Target, a DNA methylase adenine-specific domain-containing protein (possibly a single domain of it): MVAHTIYAIIWEDIIRNITPCDDYELANRLARASHGNNAYAVECTQYSCKIGGRYVGGEFYEEDGVTRVRYIPTMEQQLAQLQAENAELTIALADMIGGVSI

Starting binder, a 124-residue nanobody: QVQLQESGGGLVQPGGSLRLSCAASGRTSSKYLMGWFRQAPGKGREFVASIKSDGSYIDYTDSVKGRFTISRDNAKNTMYLQMNNLKPEDTATYYCARFDLLLLGSPKSEMEHWGQGTQVTVSS

Structure prediction before any mutation:
């Protein structure tokens, strides 16, 4: 599988399409070609967006306009977070052990 | 399925003119964006001009406005780029591309198609 970027095409605050595209400028040209000069593209690779959802104030929403769409971290991001948390726990444990020794 | 073939490139002196053609064959959609892109050695691919399938929504990169004109002949399924007052900075491989607006959301290989390129060299 080739990794790729996914864009939401936004017109009148509604997600009109969700399409793979590797180029931000091209994604915006496709948006405008599809819906006119007020349409634009927003990267949504790591969001569970759906056509008919909303994009308002820099945030993705479901069709109801109030339920925020969840961010989906990659497996690499999840691993990095777990590794950082493990390092924090290791430091905290070492501090506890060091405080007990004398 | 969609095949694009560029022609009309060549060597020309500064101030000269060339007309590029992009002939499309294969299954076509009723709604698409076609465009010209160019790539000079050591640079990324740059947008030059585009035109929508109905002849509307014509756009140009700033450096070619007033010198280049994009057009279509629907009967021949062919797009053209008339390039006037050519400058050394216009030297590049020129690619035509087609983006099927009805297939947005499909895999890129179905939605977008590229020609193999034609060389334009502007040199004194």
């Amino acid at each position: 599988m080739v990794a790729h970027t996914i864009y939401a095409i936004i017109w009148e605050d509604i997600i009109r399409n969700i399409t793979p595209c590797d180029d931000y400028e091209l994604a915006n040209r496709l948006a405008r070609a599809s819906h006119g000069n007020n349409a634009y593209a927003v990267e949504c690779t790591q969001y569970s967006c759906k056509i008919g959802g909303r994009y308002v104030g820099g945030e993705f929403y479901e069709e109801d306009g109030v339920t925020r769409v969840r961010y989906i971290p990659t497996m690499e991001q999840q691993l990095a977070q777990l590794q950082a948390e493990n390092a924090e726990l290791t430091i905290a444990l070492a501090d506890m052990i060091g405080g007990v020794s004398i | 399925q969609v095949q694009l073939q560029e022609s009309g490139g060549g060597l020309v002196q500064p101030g000269g003119s060339l007309r590029l053609s992009c002939a499309a064959s294969g299954r076509t959609s009723s709604k698409y964006l076609m465009g010209w892109f160019r790539q000079a050695p050591g640079k990324g691919r740059e947008f030059v001009a585009s035109i929508k399938s109905d002849g509307s929504y014509i756009d140009y990169t700033d450096s070619v406005k007033g010198r280049f004109t994009i057009s279509r002949d629907n009967a021949k399924n062919t797009m053209y780029l008339q390039m006037n007052n050519l400058k050394p900075e216009d030297t590049a491989t020129y690619y035509c591309a087609r983006f099927d607006l009805l297939l947005l959301g499909s895999p890129k290989s179905e939605m977008e198609h590229w020609g193999q390129g034609t060389q334009v060299t502007v040199s004194s």

The site on the target comprised a helical face (L26, R29, L30, R32, A33) and a neighboring strand (N17 to P20). Binder L33 in CDR1 and framework F47 lay against target A33 and R29, respectively. In CDR2, K52 hydrogen-bonded to the backbone of target A33, Y57 rested on R32, and D59 formed a salt bridge with R29. CDR3 spanned helix and strand, with F99 on target L26 and L30, L101 on A33, L104 and G105 along the strand, and K108 at P20 and D22.

Residues are numbered sequentially along each chain, not by an antibody scheme. All structures, and all effects of mutations on binding, were computed rather than measured. Mutations refer to the binder, and each variant was built on and compared with the best design so far.

The first variant, Y57F+S106Q, altered the tyrosine lying on target R32 and a CDR3 serine that only grazed P20. Computed binding went up, and both mutations were carried forward. F57 stayed on R32 and Q106 remained marginal, while binder L104 lost contact with T19. The tyrosine hydroxyl appeared dispensable, but the contacts did not explain the gain or show which mutation produced it.

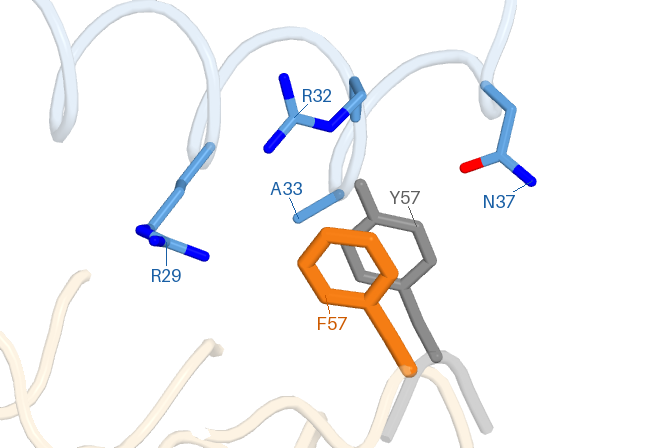
Y57F beside target R29, R32, A33 and N37, with the old side chain gray, the new one orange and target residues blue. Only one of the repeated predictions is pictured each time, with dashes for its possible hydrogen bonds; the discussion ignores those that don't recur across predictions.

L104K+Q106K placed lysines at two CDR3 positions, where L104 now lay against target L30 and Q106 skimmed P20. Predicted affinity fell sharply, and the complex could not be modelled reliably. A charge next to the nonpolar L30 was a plausible cause, although the two mutations were not separated.

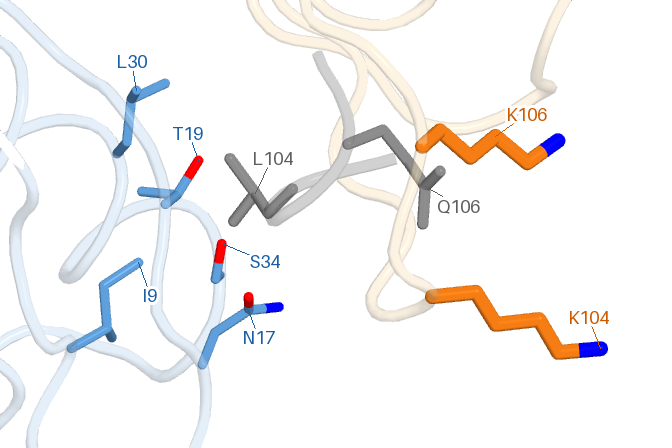
L104K+Q106K laid onto the earlier pose, with target I9, N17, T19, L30 and S34.

In K108H+M111S, the replaced lysine had contacted target P20 and paired with D22, and the methionine had brushed T19, P20 and L30. The combination was predicted to be harmful. H108 touched A3 and P20 without the salt bridge, and S111 made no lasting contact. Loss of the charge pair or of the methionine's nonpolar bulk could have been responsible.

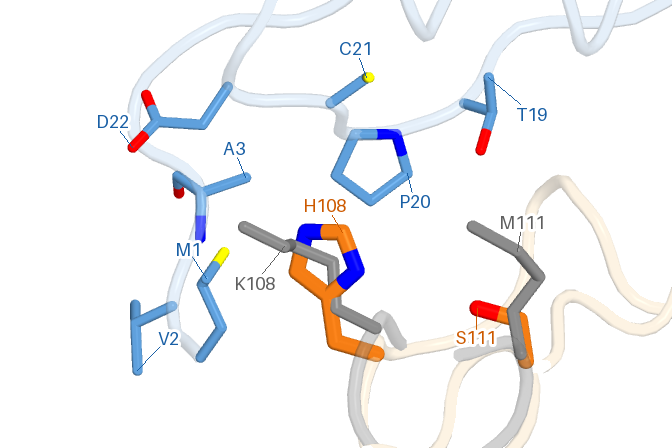
K108H+M111S with target M1 to A3 and T19 to D22.

L33P+D59N changed the CDR1 leucine on target A33 and the aspartate paired with R29. The result was a large predicted loss, with no dependable binding mode. Proline may have distorted the binder's backbone, and neutral asparagine could not form a salt bridge. Either might have loosened the hold on the helix.

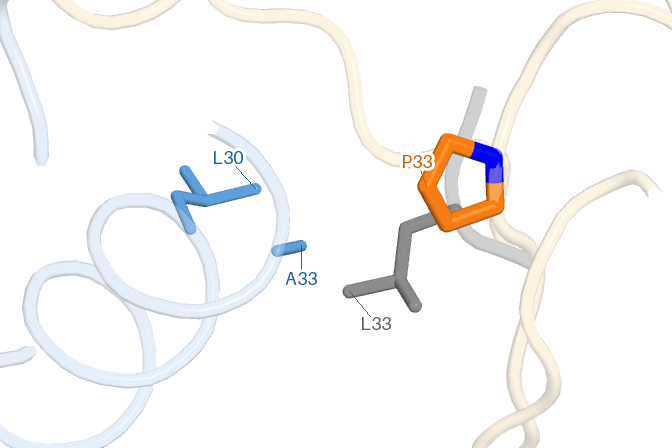
L33P laid onto the earlier pose, with target L30 and A33.

D59E lengthened the acidic partner of target R29 by one methylene. It was predicted to be harmless but no improvement, and D59 was retained. E59 formed salt bridges with both R29 and R32, while binder L104 exchanged its contact with L30 for one with T19. The position appeared to accept either acid, and the added charge pair brought no evident benefit.

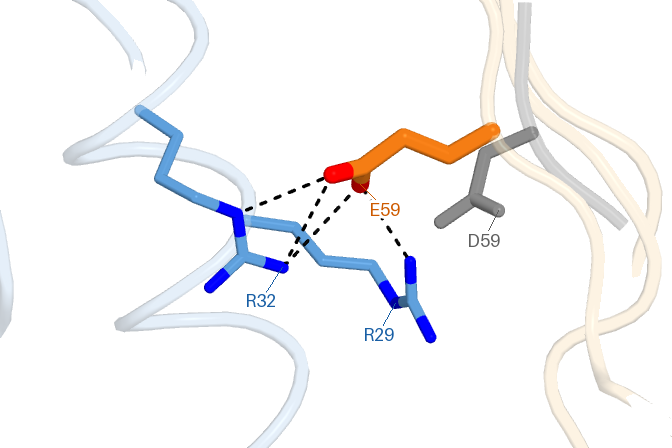
D59E with target R29 and R32.

F99D+L101G replaced the CDR3 phenylalanine on target L26 and L30 and the leucine on A33. Computed binding dropped steeply, and the binder could not be placed with confidence. Putting a carboxylate against two leucines while deleting a nearby side chain probably stripped the helix of its nonpolar cover, though the share of each mutation was unknown.

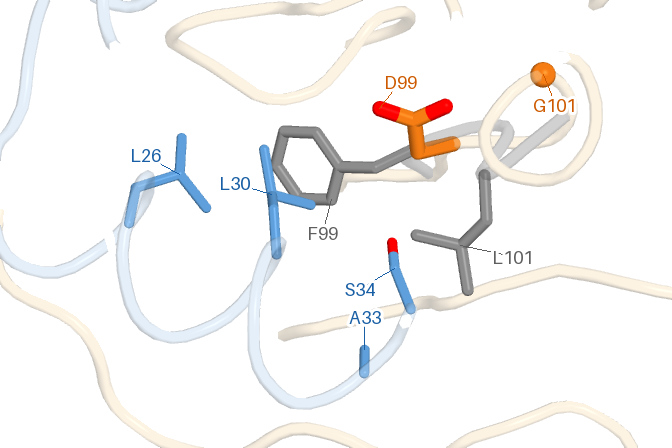
F99D+L101G laid onto the earlier pose, with target L26, L30, A33 and S34.

L101K changed only the leucine resting on target A33. This variant was expected to be a much weaker binder and yielded no reliable complex. Alanine offers a small nonpolar surface and no compensating charge, so the lysine likely paid a desolvation cost while losing the leucine's fit.

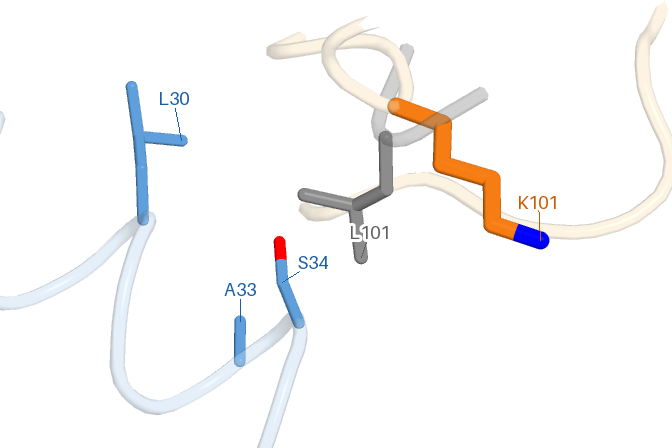
L101K laid onto the earlier pose, with target L30, A33 and S34.

F99I+Q106F exchanged the ring on target L26 and L30 for a branched aliphatic group and introduced a ring at the edge of P20. Predicted affinity fell a long way, leaving the binding geometry uncertain. Isoleucine may have been too short to fill the phenylalanine's place, but a penalty from F106 could not be excluded.

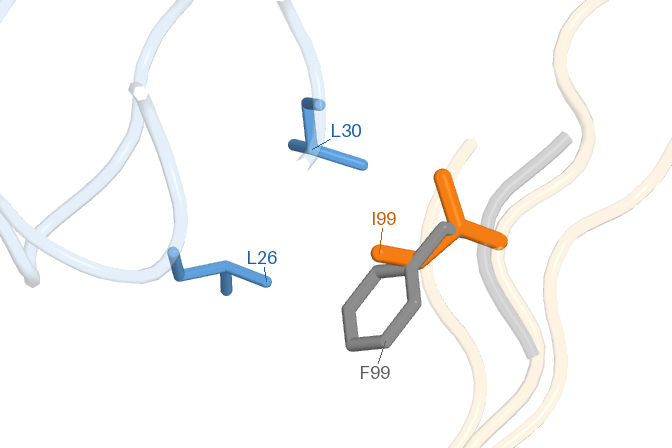
F99I laid onto the earlier pose, with target L26 and L30.

D59Q+G105P altered the acid paired with target R29 and the CDR3 glycine whose backbone hydrogen-bonded to T19. The pair was predicted to be very harmful, and no credible pose emerged. Glutamine lacks the charge, while proline has no amide hydrogen and restricts the backbone. One or both polar anchors may therefore have been lost.

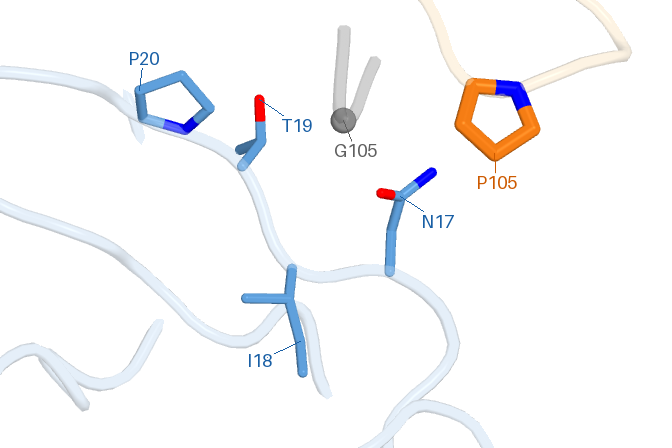
G105P laid onto the earlier pose, with target N17, I18, T19 and P20.

K108P substituted proline for the lysine that lay on target P20 and formed a salt bridge with D22. It gave a predicted gain and joined the best design so far. P108 sat against H4 and P20, binder L104 gained contacts with I9 and T19, and M111 settled onto L30. The rigid ring may have organized CDR3 for closer packing, outweighing the lost salt bridge.

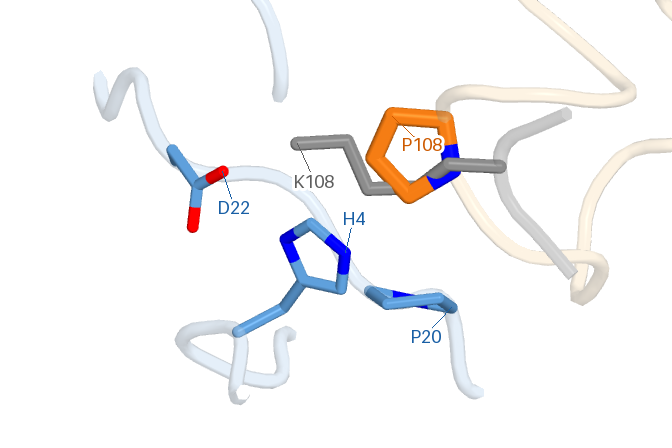
K108P with target H4, P20 and D22.

F99V placed a small branched residue where phenylalanine had covered target L26 and L30. Computed binding went down markedly, with no trustworthy arrangement of the two chains. As a single mutation, it suggested that hydrophobicity alone was insufficient here and that the size or shape of the ring mattered.

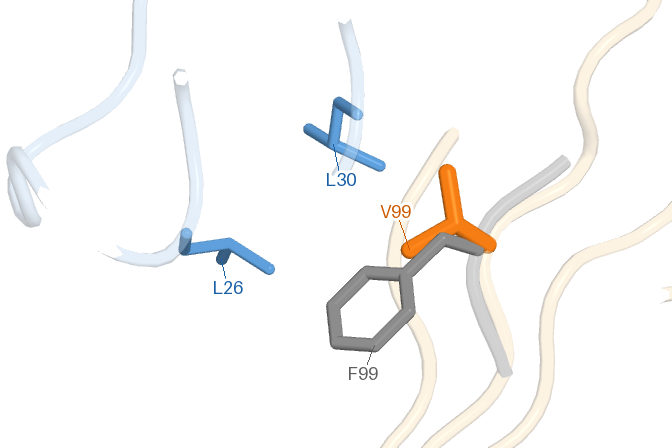
F99V laid onto the earlier pose, with target L26 and L30.

F57E put an acid in place of the CDR2 ring, which by then contacted target R32 and A33. A large loss was predicted, and the model gave no well-defined complex. Although glutamate could in principle pair with arginine, this site appeared to favor a broad ring lying along R32 and the adjacent alanine.

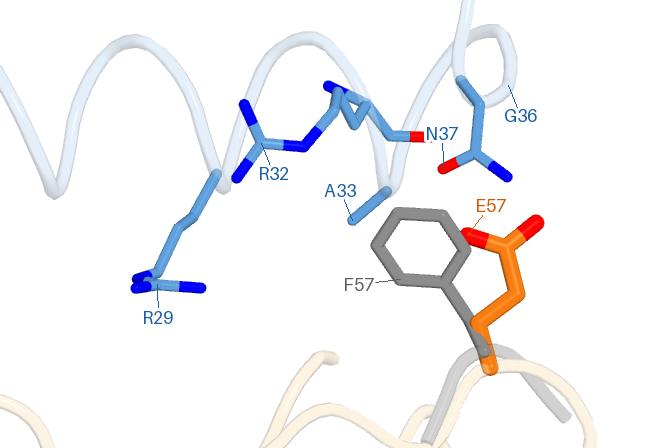
F57E laid onto the earlier pose, with target R29, R32, A33, G36 and N37.

F57M+P108A replaced the same ring on target R32 and A33, together with the proline on H4 and P20. The variant was expected to bind more weakly. M57 kept R32 but not A33, A108 only grazed M1, and binder M111 came away from L30. Packing had thinned at both positions, so neither mutation alone could be blamed.

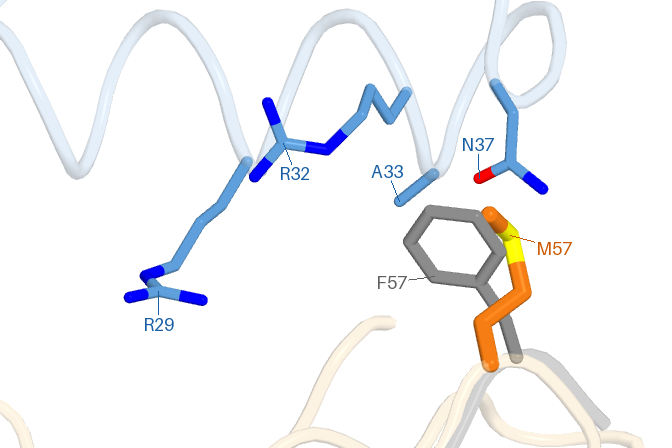
F57M with target R29, R32, A33 and N37.

L104D introduced a charge at the leucine that lay among target I9, N17, T19 and L30. Predicted affinity fell. The binder shifted, D104 formed a salt bridge with R16, and binder L33 gained L30 while L102 reached I9 and N17. However, the G105 hydrogen bond to T19 and the P108 contacts with H4 and P20 disappeared. The new charge pair apparently did not make up for the disrupted fit along the strand.

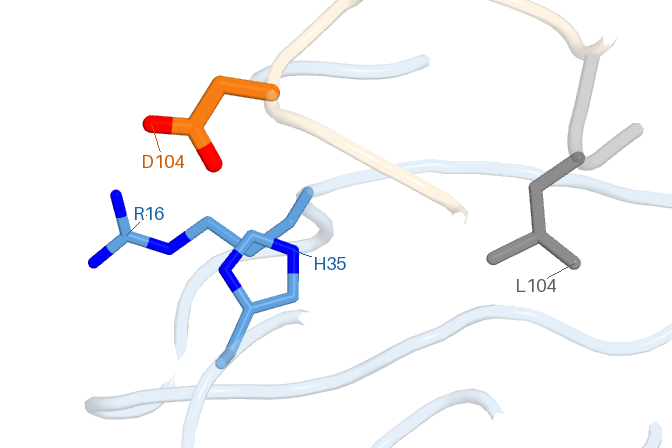
L104D with target R16 and H35, the old binder laid onto the new pose.

M111Y put an aromatic side chain in place of the CDR3 methionine on target L30. The mutation was predicted to be helpful and was carried forward. Y111 kept the L30 contact and added a hydrogen bond to the backbone of P20, although binder L104 lost I9. Tyrosine probably suited this position because its ring could cover the helix while its hydroxyl reached the strand.

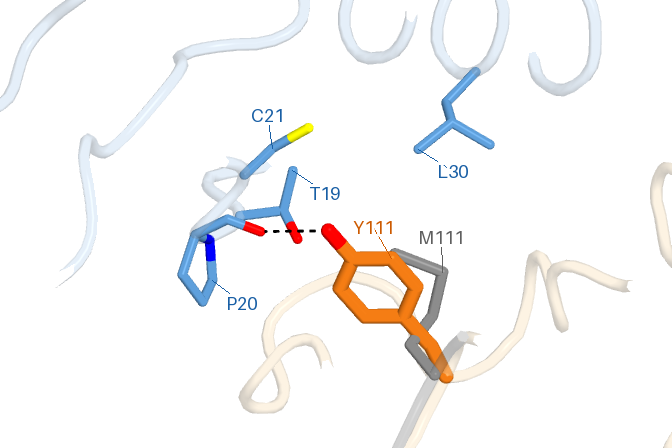
M111Y with target T19, P20, C21 and L30.

P108G removed the ring that rested on target H4 and P20. Computed binding declined, and G108 made no persistent contact with the target. Lost packing and a more flexible loop were both plausible causes, consistent with the earlier variant containing alanine at this position.

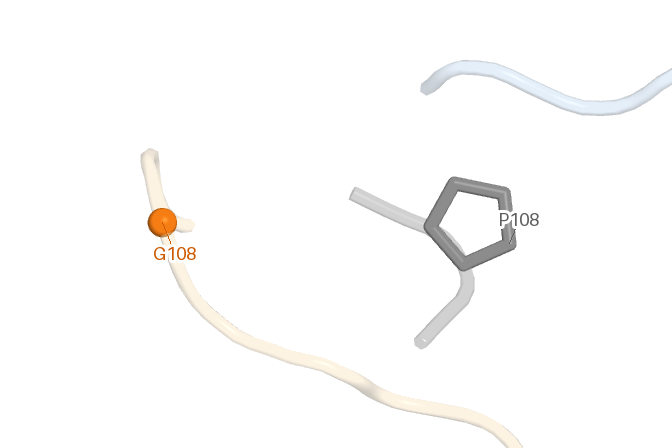
P108G, with the old binder laid onto the new pose and no target residue close enough to be drawn.

F99L+L104F swapped the residue types of the phenylalanine on target L26 and L30 and the leucine on L30. The variant was expected to be a far weaker binder, and its placement remained unresolved. Preserving the overall composition was not enough. Leucine may have underfilled position 99, or phenylalanine may have crowded position 104.

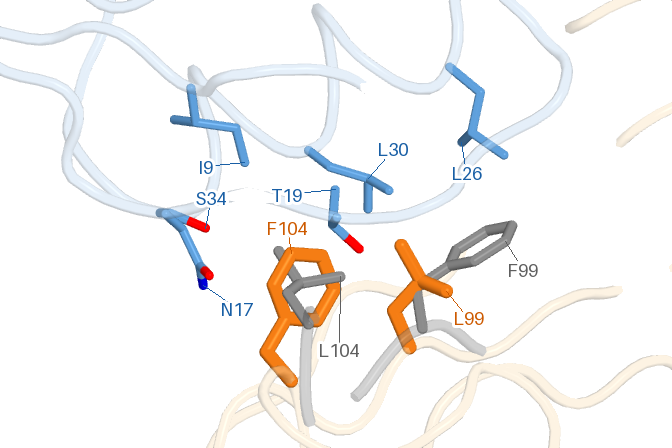
F99L+L104F laid onto the earlier pose, with target I9, N17, T19, L26, L30 and S34.

The best design overall carried Y57F+S106Q+K108P+M111Y. Its predicted binding was far stronger than that of the starting nanobody, and its interface was modelled with confidence.

Final sequence: QVQLQESGGGLVQPGGSLRLSCAASGRTSSKYLMGWFRQAPGKGREFVASIKSDGSFIDYTDSVKGRFTISRDNAKNTMYLQMNNLKPEDTATYYCARFDLLLLGQPPSEYEHWGQGTQVTVSS

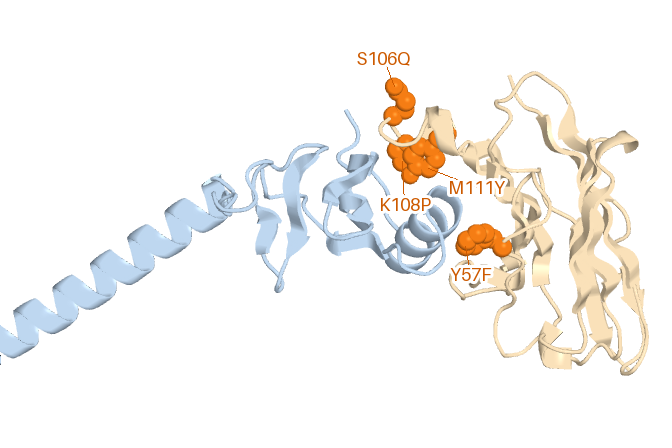
The final complex, with the target pale blue, the binder pale orange and the side chains that differ from the start as orange spheres.

On the target's helix, the predictions favored well-fitted nonpolar side chains: F99 over L26 and L30, L101 on A33, L104 on L30, and an aromatic ring at 57, which in the final design reached R32, A33, G36 and N37. An acid at binder position 59 faced R29, with aspartate and glutamate performing similarly. Binder L33, F47 and K52 also contacted the helix but were never varied individually. Along the strand, the best design kept G105 for its backbone hydrogen bond to T19, and the predictions favored proline at 108 against H4 and P20 and tyrosine at 111 linking L30 to the P20 backbone.

The predictions argued against shrinking F99, placing lysine at 101 or an acid at 57 or 104, and replacing P108 with glycine. Neutral amides at 59 and prolines at 33 or 105 appeared only in paired mutations with large predicted losses, so the case against each was less certain. Overall, the predictions favored close packing and hydrogen bonds to the target's backbone over additional salt bridges.